# Side-chain replacements in a minibinder against a Bacteroidota four-helix bundle protein

A helical surface that mixes oily and charged side chains poses a double problem for a binder. Covering the hydrophobic groups releases ordered water, but any polar group covered along with them needs a new partner in place of the water it loses. The site considered here, on a four-helix bundle protein from Bacteroidota, presented such a mixture to a helical minibinder of 87 residues. All structures and binding effects described below came from computation, and none was measured.

Target sequence: MQNFKELHIWQESMELVKEIYIITSAYPEAEKFGLVQQMRRAAVSIPSNIAEGAGRNSLLEFKRFLTISISSSNELETQLGISEMMDFIEEDVSKELQHKINILRKRVYSFIKAIDHSTNTISKT

Starting binder sequence: MKTKEEIIKEMLEKLKILRENLYSGDFDRELFKKIVKELYELARSISDEYPDAKDVAIVLVMAIAKAKNRDQAKEFTQVLINFLNSQ

Structure prediction before any mutation:
């Protein structure tokens, strides 16, 4: 059973992938194998690693995959900044997507923090 | 219609039963499966207004369900108890 699809962190990251594909479809043809390919790869990596981690039966491994998702989100945010600098996307679109990335990253961090606290908190017997 | 707090209280009550079973000399596998299924449904019923709590609860119930052995199930059960008490 693939219960990772019920996770908000996965659902939100999938929506982000869709938005990245939409905006990059309007980028210059010269960027097809440059920024477009890099951004789509970074975007897809986010939900892919959430799903991979959720399939493991180790909370430690899950955290490792979530950390990879965070790293990919940082890469994507940088690439959005480059896209804005090159006028490939408008400032409002860039800021909206950066905001969505920040919300998603905060949720993934909160998830990791919750697991760490709950794992490291020995019952006060 | 249940609040997050009511759901958590129910989950903690069921986790007590699950824990007692896991530490019992007469481990009841069917009771274990039943309680884990009930915990899963409770976790899924947490309002989407609390996406972080819902996501973590779901994942920890699944970790209990996928545990390789009773020791790992005991460990993950305690992790879920700790998490729910922090909410």
């Amino acid at each position: 059973m693939q219960n990772f699809k019920e996770l908000h962190i996965w659902q939100e990251s999938m929506e982000l992938v869709k938005e990245i594909y939409i905006i990059t479809s309007a980028y210059p043809e010269a960027e097809k194998f440059g920024l477009v390919q890099q951004m789509r790869r970074a975007a897809v990596s986010i939900p892919s690693n959430i799903a991979e981690g959720a399939g493991r039966n180790s909370l430690l491994e899950f955290k490792r995959f979530l950390t990879i998702s965070i790293s990919s989100s940082n890469e994507l945010e940088t690439q959005l900044g480059i896209s804005e600098m090159m006028d490939f996307i408008e400032e409002d679109v860039s800021k909206e997507l950066q905001h969505k990335i920040n919300i998603l990253r905060k949720r993934v961090y909160s998830f990791i923090k919750a697991i760490d606290h709950s794992t490291n908190t020995i019952s006060k017997t | 219609m249940k609040t997050k707090e009511e759901i958590i209280k129910e989950m903690l009550e069921k986790l007590k039963i699950l824990r007692e079973n896991l530490y019992s000399g007469d481990f009841d596998r069917e009771l274990f499966k039943k309680i884990v299924k009930e915990l899963y449904e409770l976790a899924r019923s947490i309002s989407d207004e609390y996406p972080d709590a819902k996501d973590v609860a779901i994942v920890l119930v699944m970790a209990i369900a996928k545990a390789k052995n009773r020791d790992q199930a005991k460990e993950f059960t305690q992790v879920l108890i700790n998490f729910l008490n922090s909410q």

In the starting model, the binder's third helix lay across the target's Leu7, Leu59, Phe62, Phe111 and Ala114, with His8 and Arg107 alongside. Its second helix reached the target's Asn3 and Glu6, and its fourth reached Ser118 and Thr121. Each variant carried a single replacement and was compared with the incumbent, the best design up to that point.

## Asp55Asn

Asp55, in the binder's third helix, lay against the target's Leu7, His8 and Phe111, and hydrogen-bonded to the His8 side chain and the backbone of His8 and Ile9. With asparagine in its place, the variant was far inferior by the score. No reliable bound arrangement emerged, so its contacts could not be assigned. Asparagine keeps the shape of aspartate but loses the charge and exchanges an acceptor for a donor, which probably suited the target's backbone NH groups poorly.

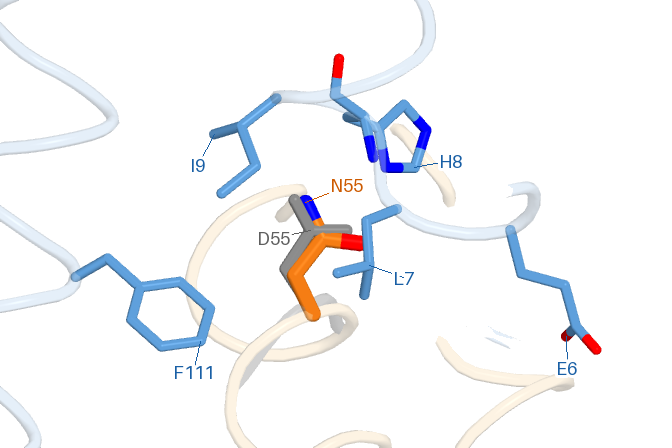
Asp55Asn laid onto the earlier design's pose near the target's Glu6, Leu7, His8, Ile9 and Phe111, with the old side chain gray, the new one orange and target residues blue. Only one of the repeated predictions is pictured each time, with dashes for its possible hydrogen bonds; the text goes by what most predictions agree on, which may be fewer bonds.

## Asn82His

In the fourth helix, Asn82 touched the target's Ser118 and Thr121 and hydrogen-bonded to the Ser118 backbone. The histidine variant proved inferior by the score. Its ring kept both contacts, reached the target's Ile122 and hydrogen-bonded to Thr121, but the backbone bond disappeared. That bond may have been worth more than the added surface.

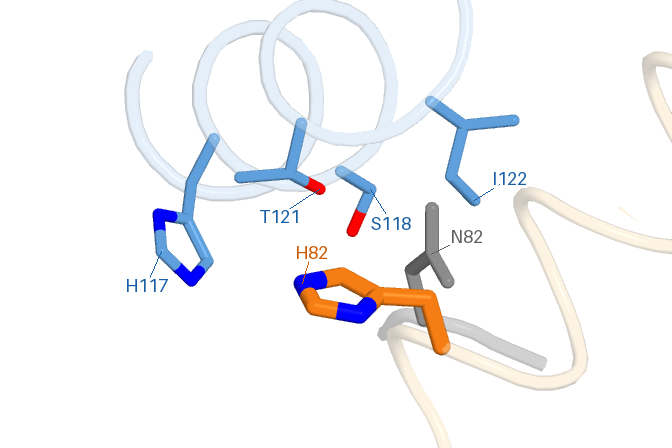
Asn82His beside the target's His117, Ser118, Thr121 and Ile122.

## Val56Ala

Val56, in the third helix, rested on the target's Phe111 and Ala114. Shortening it to alanine gave a design far inferior by the score. Ala56 still met Phe111 but no longer reached Ala114, suggesting that valine's two methyl groups had filled a hydrophobic space left open by the small target residue.

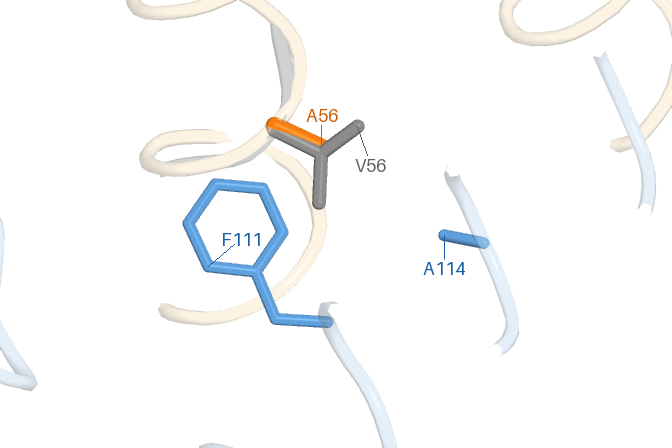
Val56Ala with the target's Phe111 and Ala114.

## Glu75Tyr

Glu75, in the fourth helix, had no persistent contact with the target. The tyrosine variant was superior by the score and became the incumbent. Tyr75 lay against the target's Ile122, and the binder's Leu60 gained a contact with the target's Ile115. An aromatic ring can cover an aliphatic side chain as a carboxylate cannot, so the gain probably came from extending the hydrophobic interface.

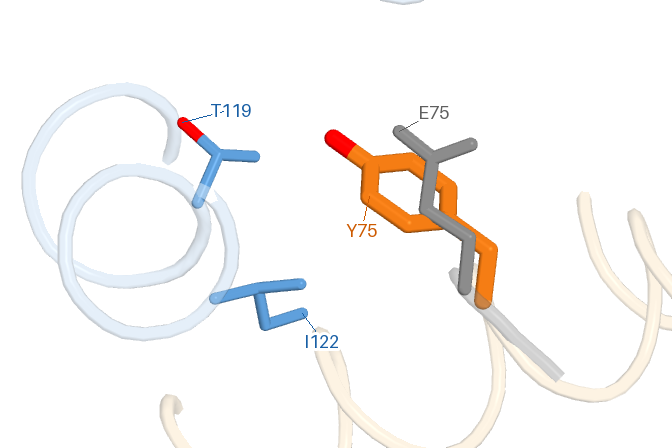
Glu75Tyr near the target's Thr119 and Ile122.

## Val61Thr

Val61 belonged to the third helix but made no lasting target contact. Threonine left the score essentially unchanged, and the Tyr75 incumbent was retained. Thr61 also stayed clear of the target, and its similar branched shape presumably preserved the local structure.

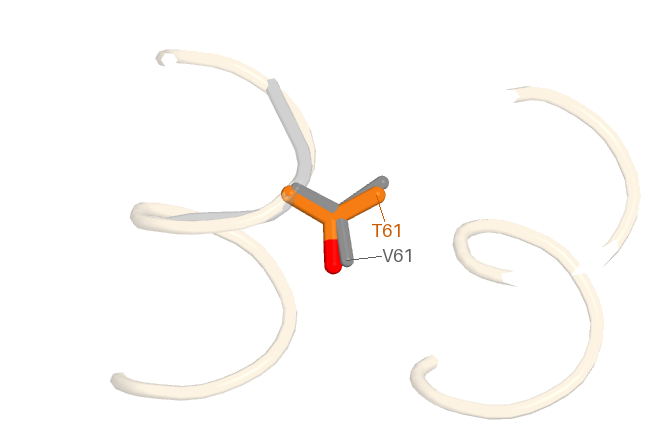
Val61Thr, with no target residue close enough to be drawn.

## Lys66Arg

Lys66, in the third helix, hydrogen-bonded to the backbone of the target's Ala54. By the score, the arginine variant was level with the incumbent, which stayed in place. Arg66 kept that bond, and a backbone hydrogen bond with the target's Asn57 appeared. Either long, basic side chain apparently served, and the extra bond brought no evident benefit.

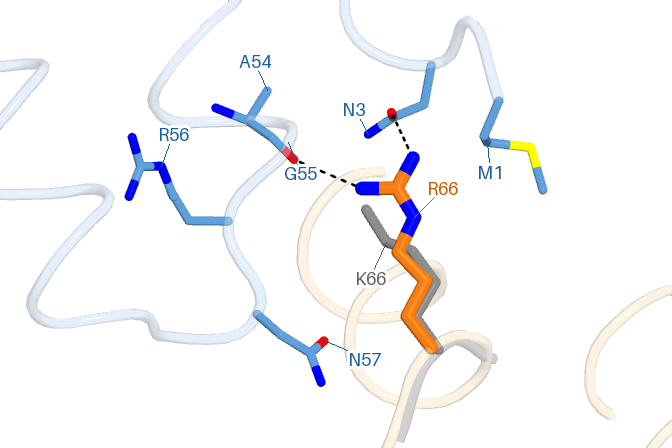
Lys66Arg among the target's Met1, Asn3, Ala54, Gly55, Arg56 and Asn57.

## Lys68Glu

From a binder loop, Lys68 touched the target's Asn57. Reversing its charge with glutamate made no appreciable difference to the score, and the replacement was not kept. Glu68 only grazed Asn57, which suggested that this peripheral contact contributed little.

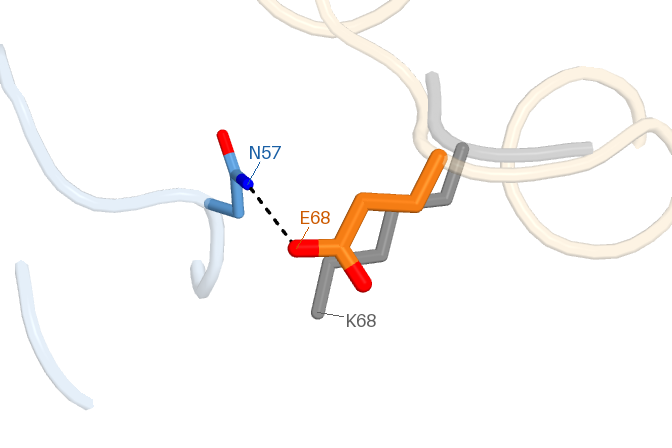
Lys68Glu next to the target's Asn57.

## Val59Tyr

The binder's Val59, in the third helix, sat against the target's Leu7, Phe62 and Phe111. Tyrosine here produced a variant superior by the score, and the new incumbent carried both Tyr59 and Tyr75. The ring kept the two phenylalanine contacts and exchanged Leu7 for the target's Leu59, probably filling this hydrophobic patch more completely than valine had.

The surrounding interface shifted as well. The binder's Tyr40, Lys66 and Tyr75 gained packing against the target's Glu6, Asn57 and Leu59, respectively, while the binder's Arg44, Asp48 and Ile58 lost packing against Glu6, His8 and Leu7. The improvement may therefore have reflected these adjustments as well as the ring itself.

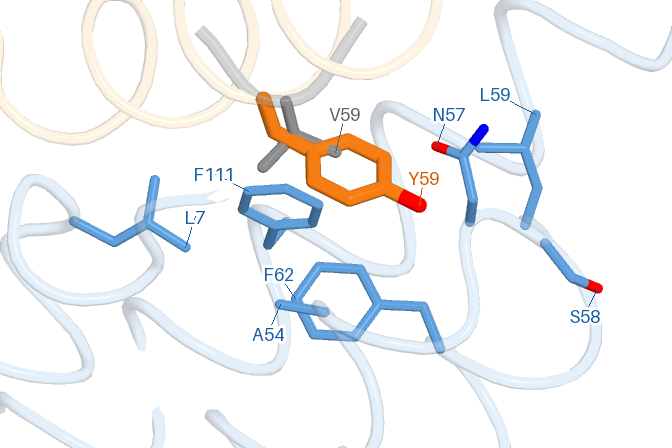
Val59Tyr amid the target's Leu7, Ala54, Asn57, Ser58, Leu59, Phe62 and Phe111.

## Arg44Lys

Arg44, in the second helix, formed a salt bridge with the target's Glu6. The lysine variant was comparable by the score and did not displace the incumbent. Lys44 maintained the bridge, although the binder's Tyr40 lost its packing against Glu6. Either positive group seemed adequate for this pairing.

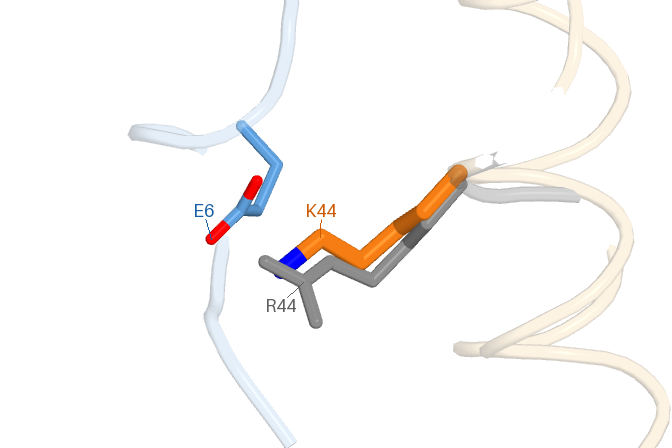
Arg44Lys opposite the target's Glu6.

## Phe83Asn

Phe83, in the fourth helix, contacted the target's Ala114 and shared a backbone hydrogen bond with Ser118. The score scarcely moved when asparagine took its place, so phenylalanine was retained. Asn83 lost the Ala114 contact but hydrogen-bonded to Ser118. Either the polar interaction compensated for the ring, or the ring had contributed little.

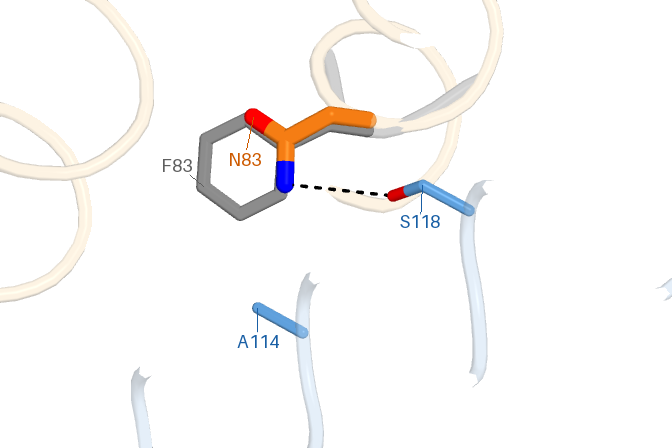
Phe83Asn with the target's Ala114 and Ser118.

## Asp28Ser

Asp28 occupied a binder loop and had no consistent contact with the target. The serine variant was equivalent by the score, and the incumbent stood. Ser28 made no regular contact either, as might be expected of an exchange between small polar residues away from the interface.

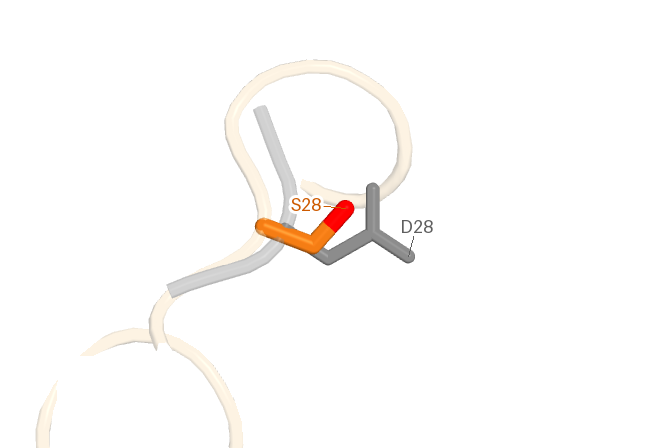
Asp28Ser, with no target residue within drawing range.

## Pro51Ala

Pro51, at the start of the third helix, lay against the target's His8 and Arg107. Alanine was neither superior nor inferior by the score and was not carried forward. Ala51 touched only His8, and the binder's Lys54 lost its own contact with that histidine. Both lost contacts appeared dispensable.

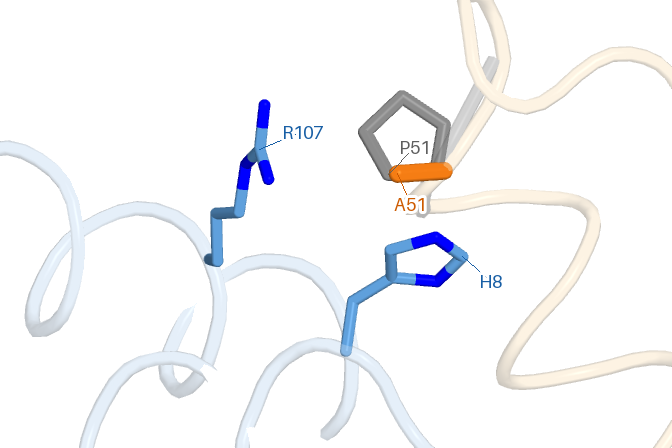
Pro51Ala near the target's His8 and Arg107.

## Asp48Asn

Asp48, in the loop preceding the third helix, hydrogen-bonded to the target's His8. Its amide counterpart roughly matched the incumbent by the score without replacing it. Asn48 preserved the bond, so a neutral partner seemed sufficient here, whereas the same replacement at binder position 55 had been very costly.

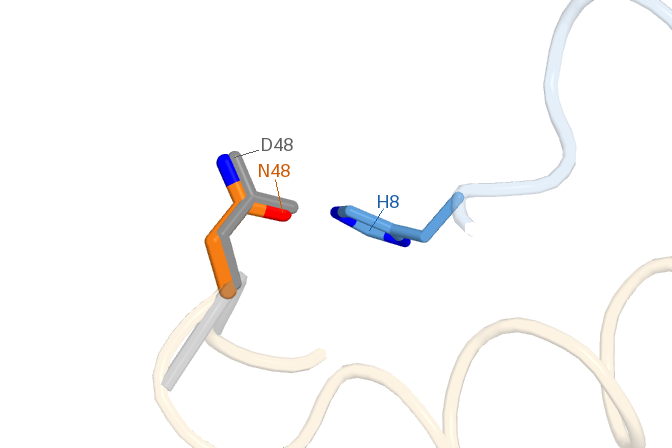
Asp48Asn beside the target's His8.

## Pro51Val

The incumbent's Pro51, in contact with the target's His8 and Arg107, was also replaced by valine. The score was about the same, and proline remained. Val51 held both contacts, while the backbone hydrogen bond between the binder's Phe83 and the target's Ser118 was lost. Together with the alanine variant, this suggested that the position accepted small nonpolar residues and did not depend on the proline ring.

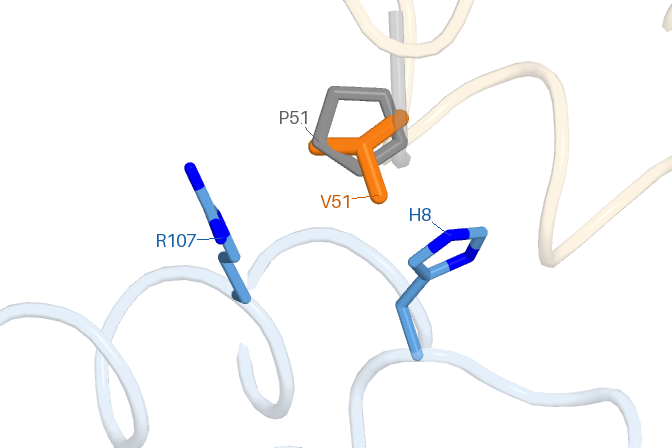
Pro51Val with the target's His8 and Arg107.

## Leu60Glu

Leu60, in the third helix, made only marginal contact with the target's Leu59 in the incumbent. The glutamate variant was far inferior by the score and was discarded. Glu60 just brushed the target's Ser118, and the binder's Val79 lost contact with the target's Thr119. These small changes did not explain so large a decline. Plausibly, the carboxylate was costly to bury near the target's Leu59 and Ile115, or it disturbed the packing of the binder's own helices.

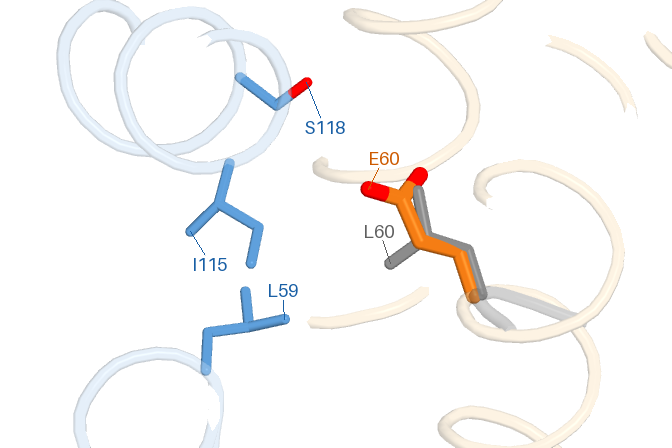
Leu60Glu near the target's Leu59, Ile115 and Ser118.

## Asp55Ser

In the incumbent, Asp55 still touched the target's Leu7, His8 and Phe111 and hydrogen-bonded to the His8 side chain and the backbone of His8 and Ile9. Substituting serine left the design far inferior by the score. Ser55 retained the hydrogen bonds to His8 and the contacts with Leu7 and Phe111, but lost the Ile9 backbone bond and the packing against His8. Since asparagine had also fared badly, the likely requirement was the carboxylate itself, whose two charged oxygens can accept bonds from successive backbone NH groups near the start of a helix.

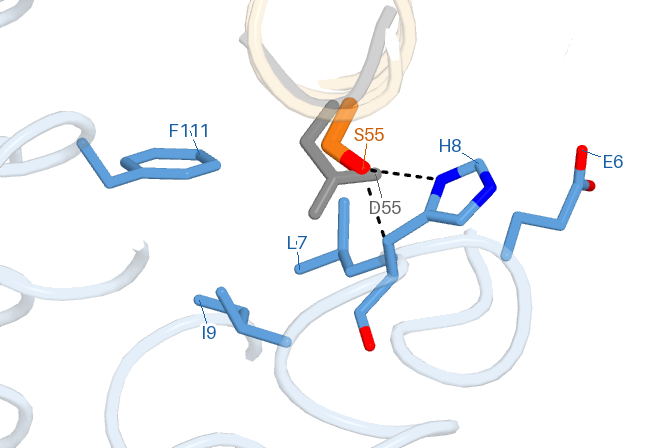
Asp55Ser beside the target's Glu6, Leu7, His8, Ile9 and Phe111.

## Val56Ala in the Tyr59 and Tyr75 background

Val56, still resting on the target's Phe111 and Ala114, was again changed to alanine, now with both tyrosines present. By the score the variant was far inferior, and valine stayed. Ala56 had lost Ala114 and scarcely reached Phe111, although the binder's Asp52 gained a hydrogen bond to the target's Ser110. Neither that bond nor the tyrosines appeared to make up for the missing hydrophobic bulk.

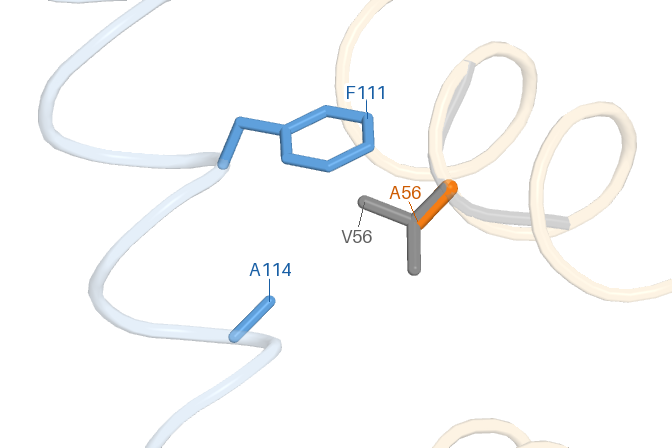
Val56Ala in the two-tyrosine design, with the target's Phe111 and Ala114.

## Asp52Tyr

Asp52, early in the third helix, lay against the target's Arg107 and formed a salt bridge with it. Tyrosine at this position was far inferior by the score. The ring left Arg107 and settled against the target's Ser110 and Ala114. The binder's Lys54 also lost contact with the target's His8, and the backbone bond between Phe83 and the target's Ser118 disappeared. Loss of the charge pair was the likeliest cause, though the ring's bulk may have contributed.

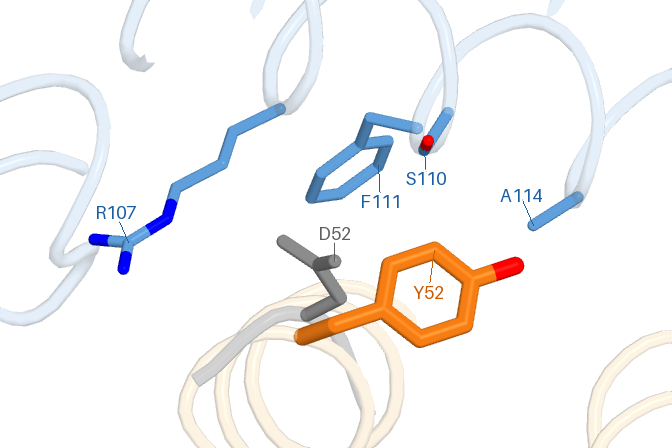
Asp52Tyr among the target's Arg107, Ser110, Phe111 and Ala114.

## The resulting design

The best design overall carried only Glu75Tyr and Val59Tyr. It was far superior to the starting binder by the score, and its interface was predicted with confidence.

Final binder sequence: MKTKEEIIKEMLEKLKILRENLYSGDFDRELFKKIVKELYELARSISDEYPDAKDVAIYLVMAIAKAKNRDQAKYFTQVLINFLNSQ

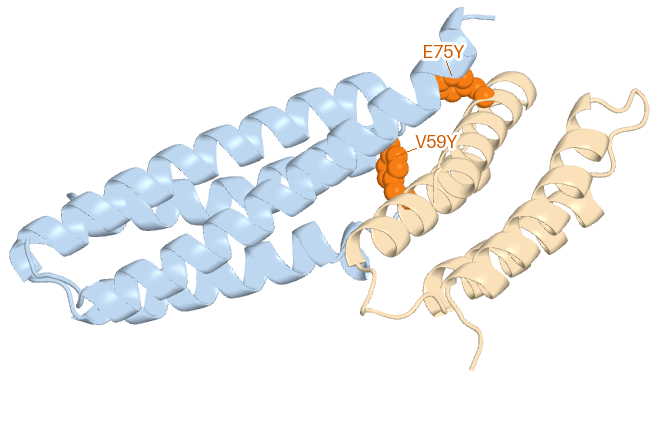
The final complex, with the target pale blue, the binder pale orange and the side chains that differ from the start as orange spheres.

## What the predictions favored against this target

The predictions favored hydrophobic coverage secured by precisely placed acids. At binder position 55 they called for aspartate, bonded to the target's His8 and the backbone of His8 and Ile9, and at position 52 for an acid paired with the target's Arg107. Position 56 needed enough nonpolar bulk, supplied by valine, to span the target's Phe111 and Ala114. Tyrosine was preferred at position 59, against the target's Leu59, Phe62 and Phe111, and at position 75, against the target's Leu59 and Ile122. Leucine was preferred to glutamate at position 60 despite its slight direct contact, and asparagine to histidine at position 82, where it bonded to the target's Ser118 backbone.

Binder positions 28, 44, 48, 51, 61, 66, 68 and 83 tolerated the replacements tried, without gaining from them. The changes to avoid, for the sake of predicted binding, were neutralizing Asp55, shrinking Val56, placing an acid at position 60, and trading the salt bridge of Asp52 or the backbone bond of Asn82 for the contacts of a larger ring.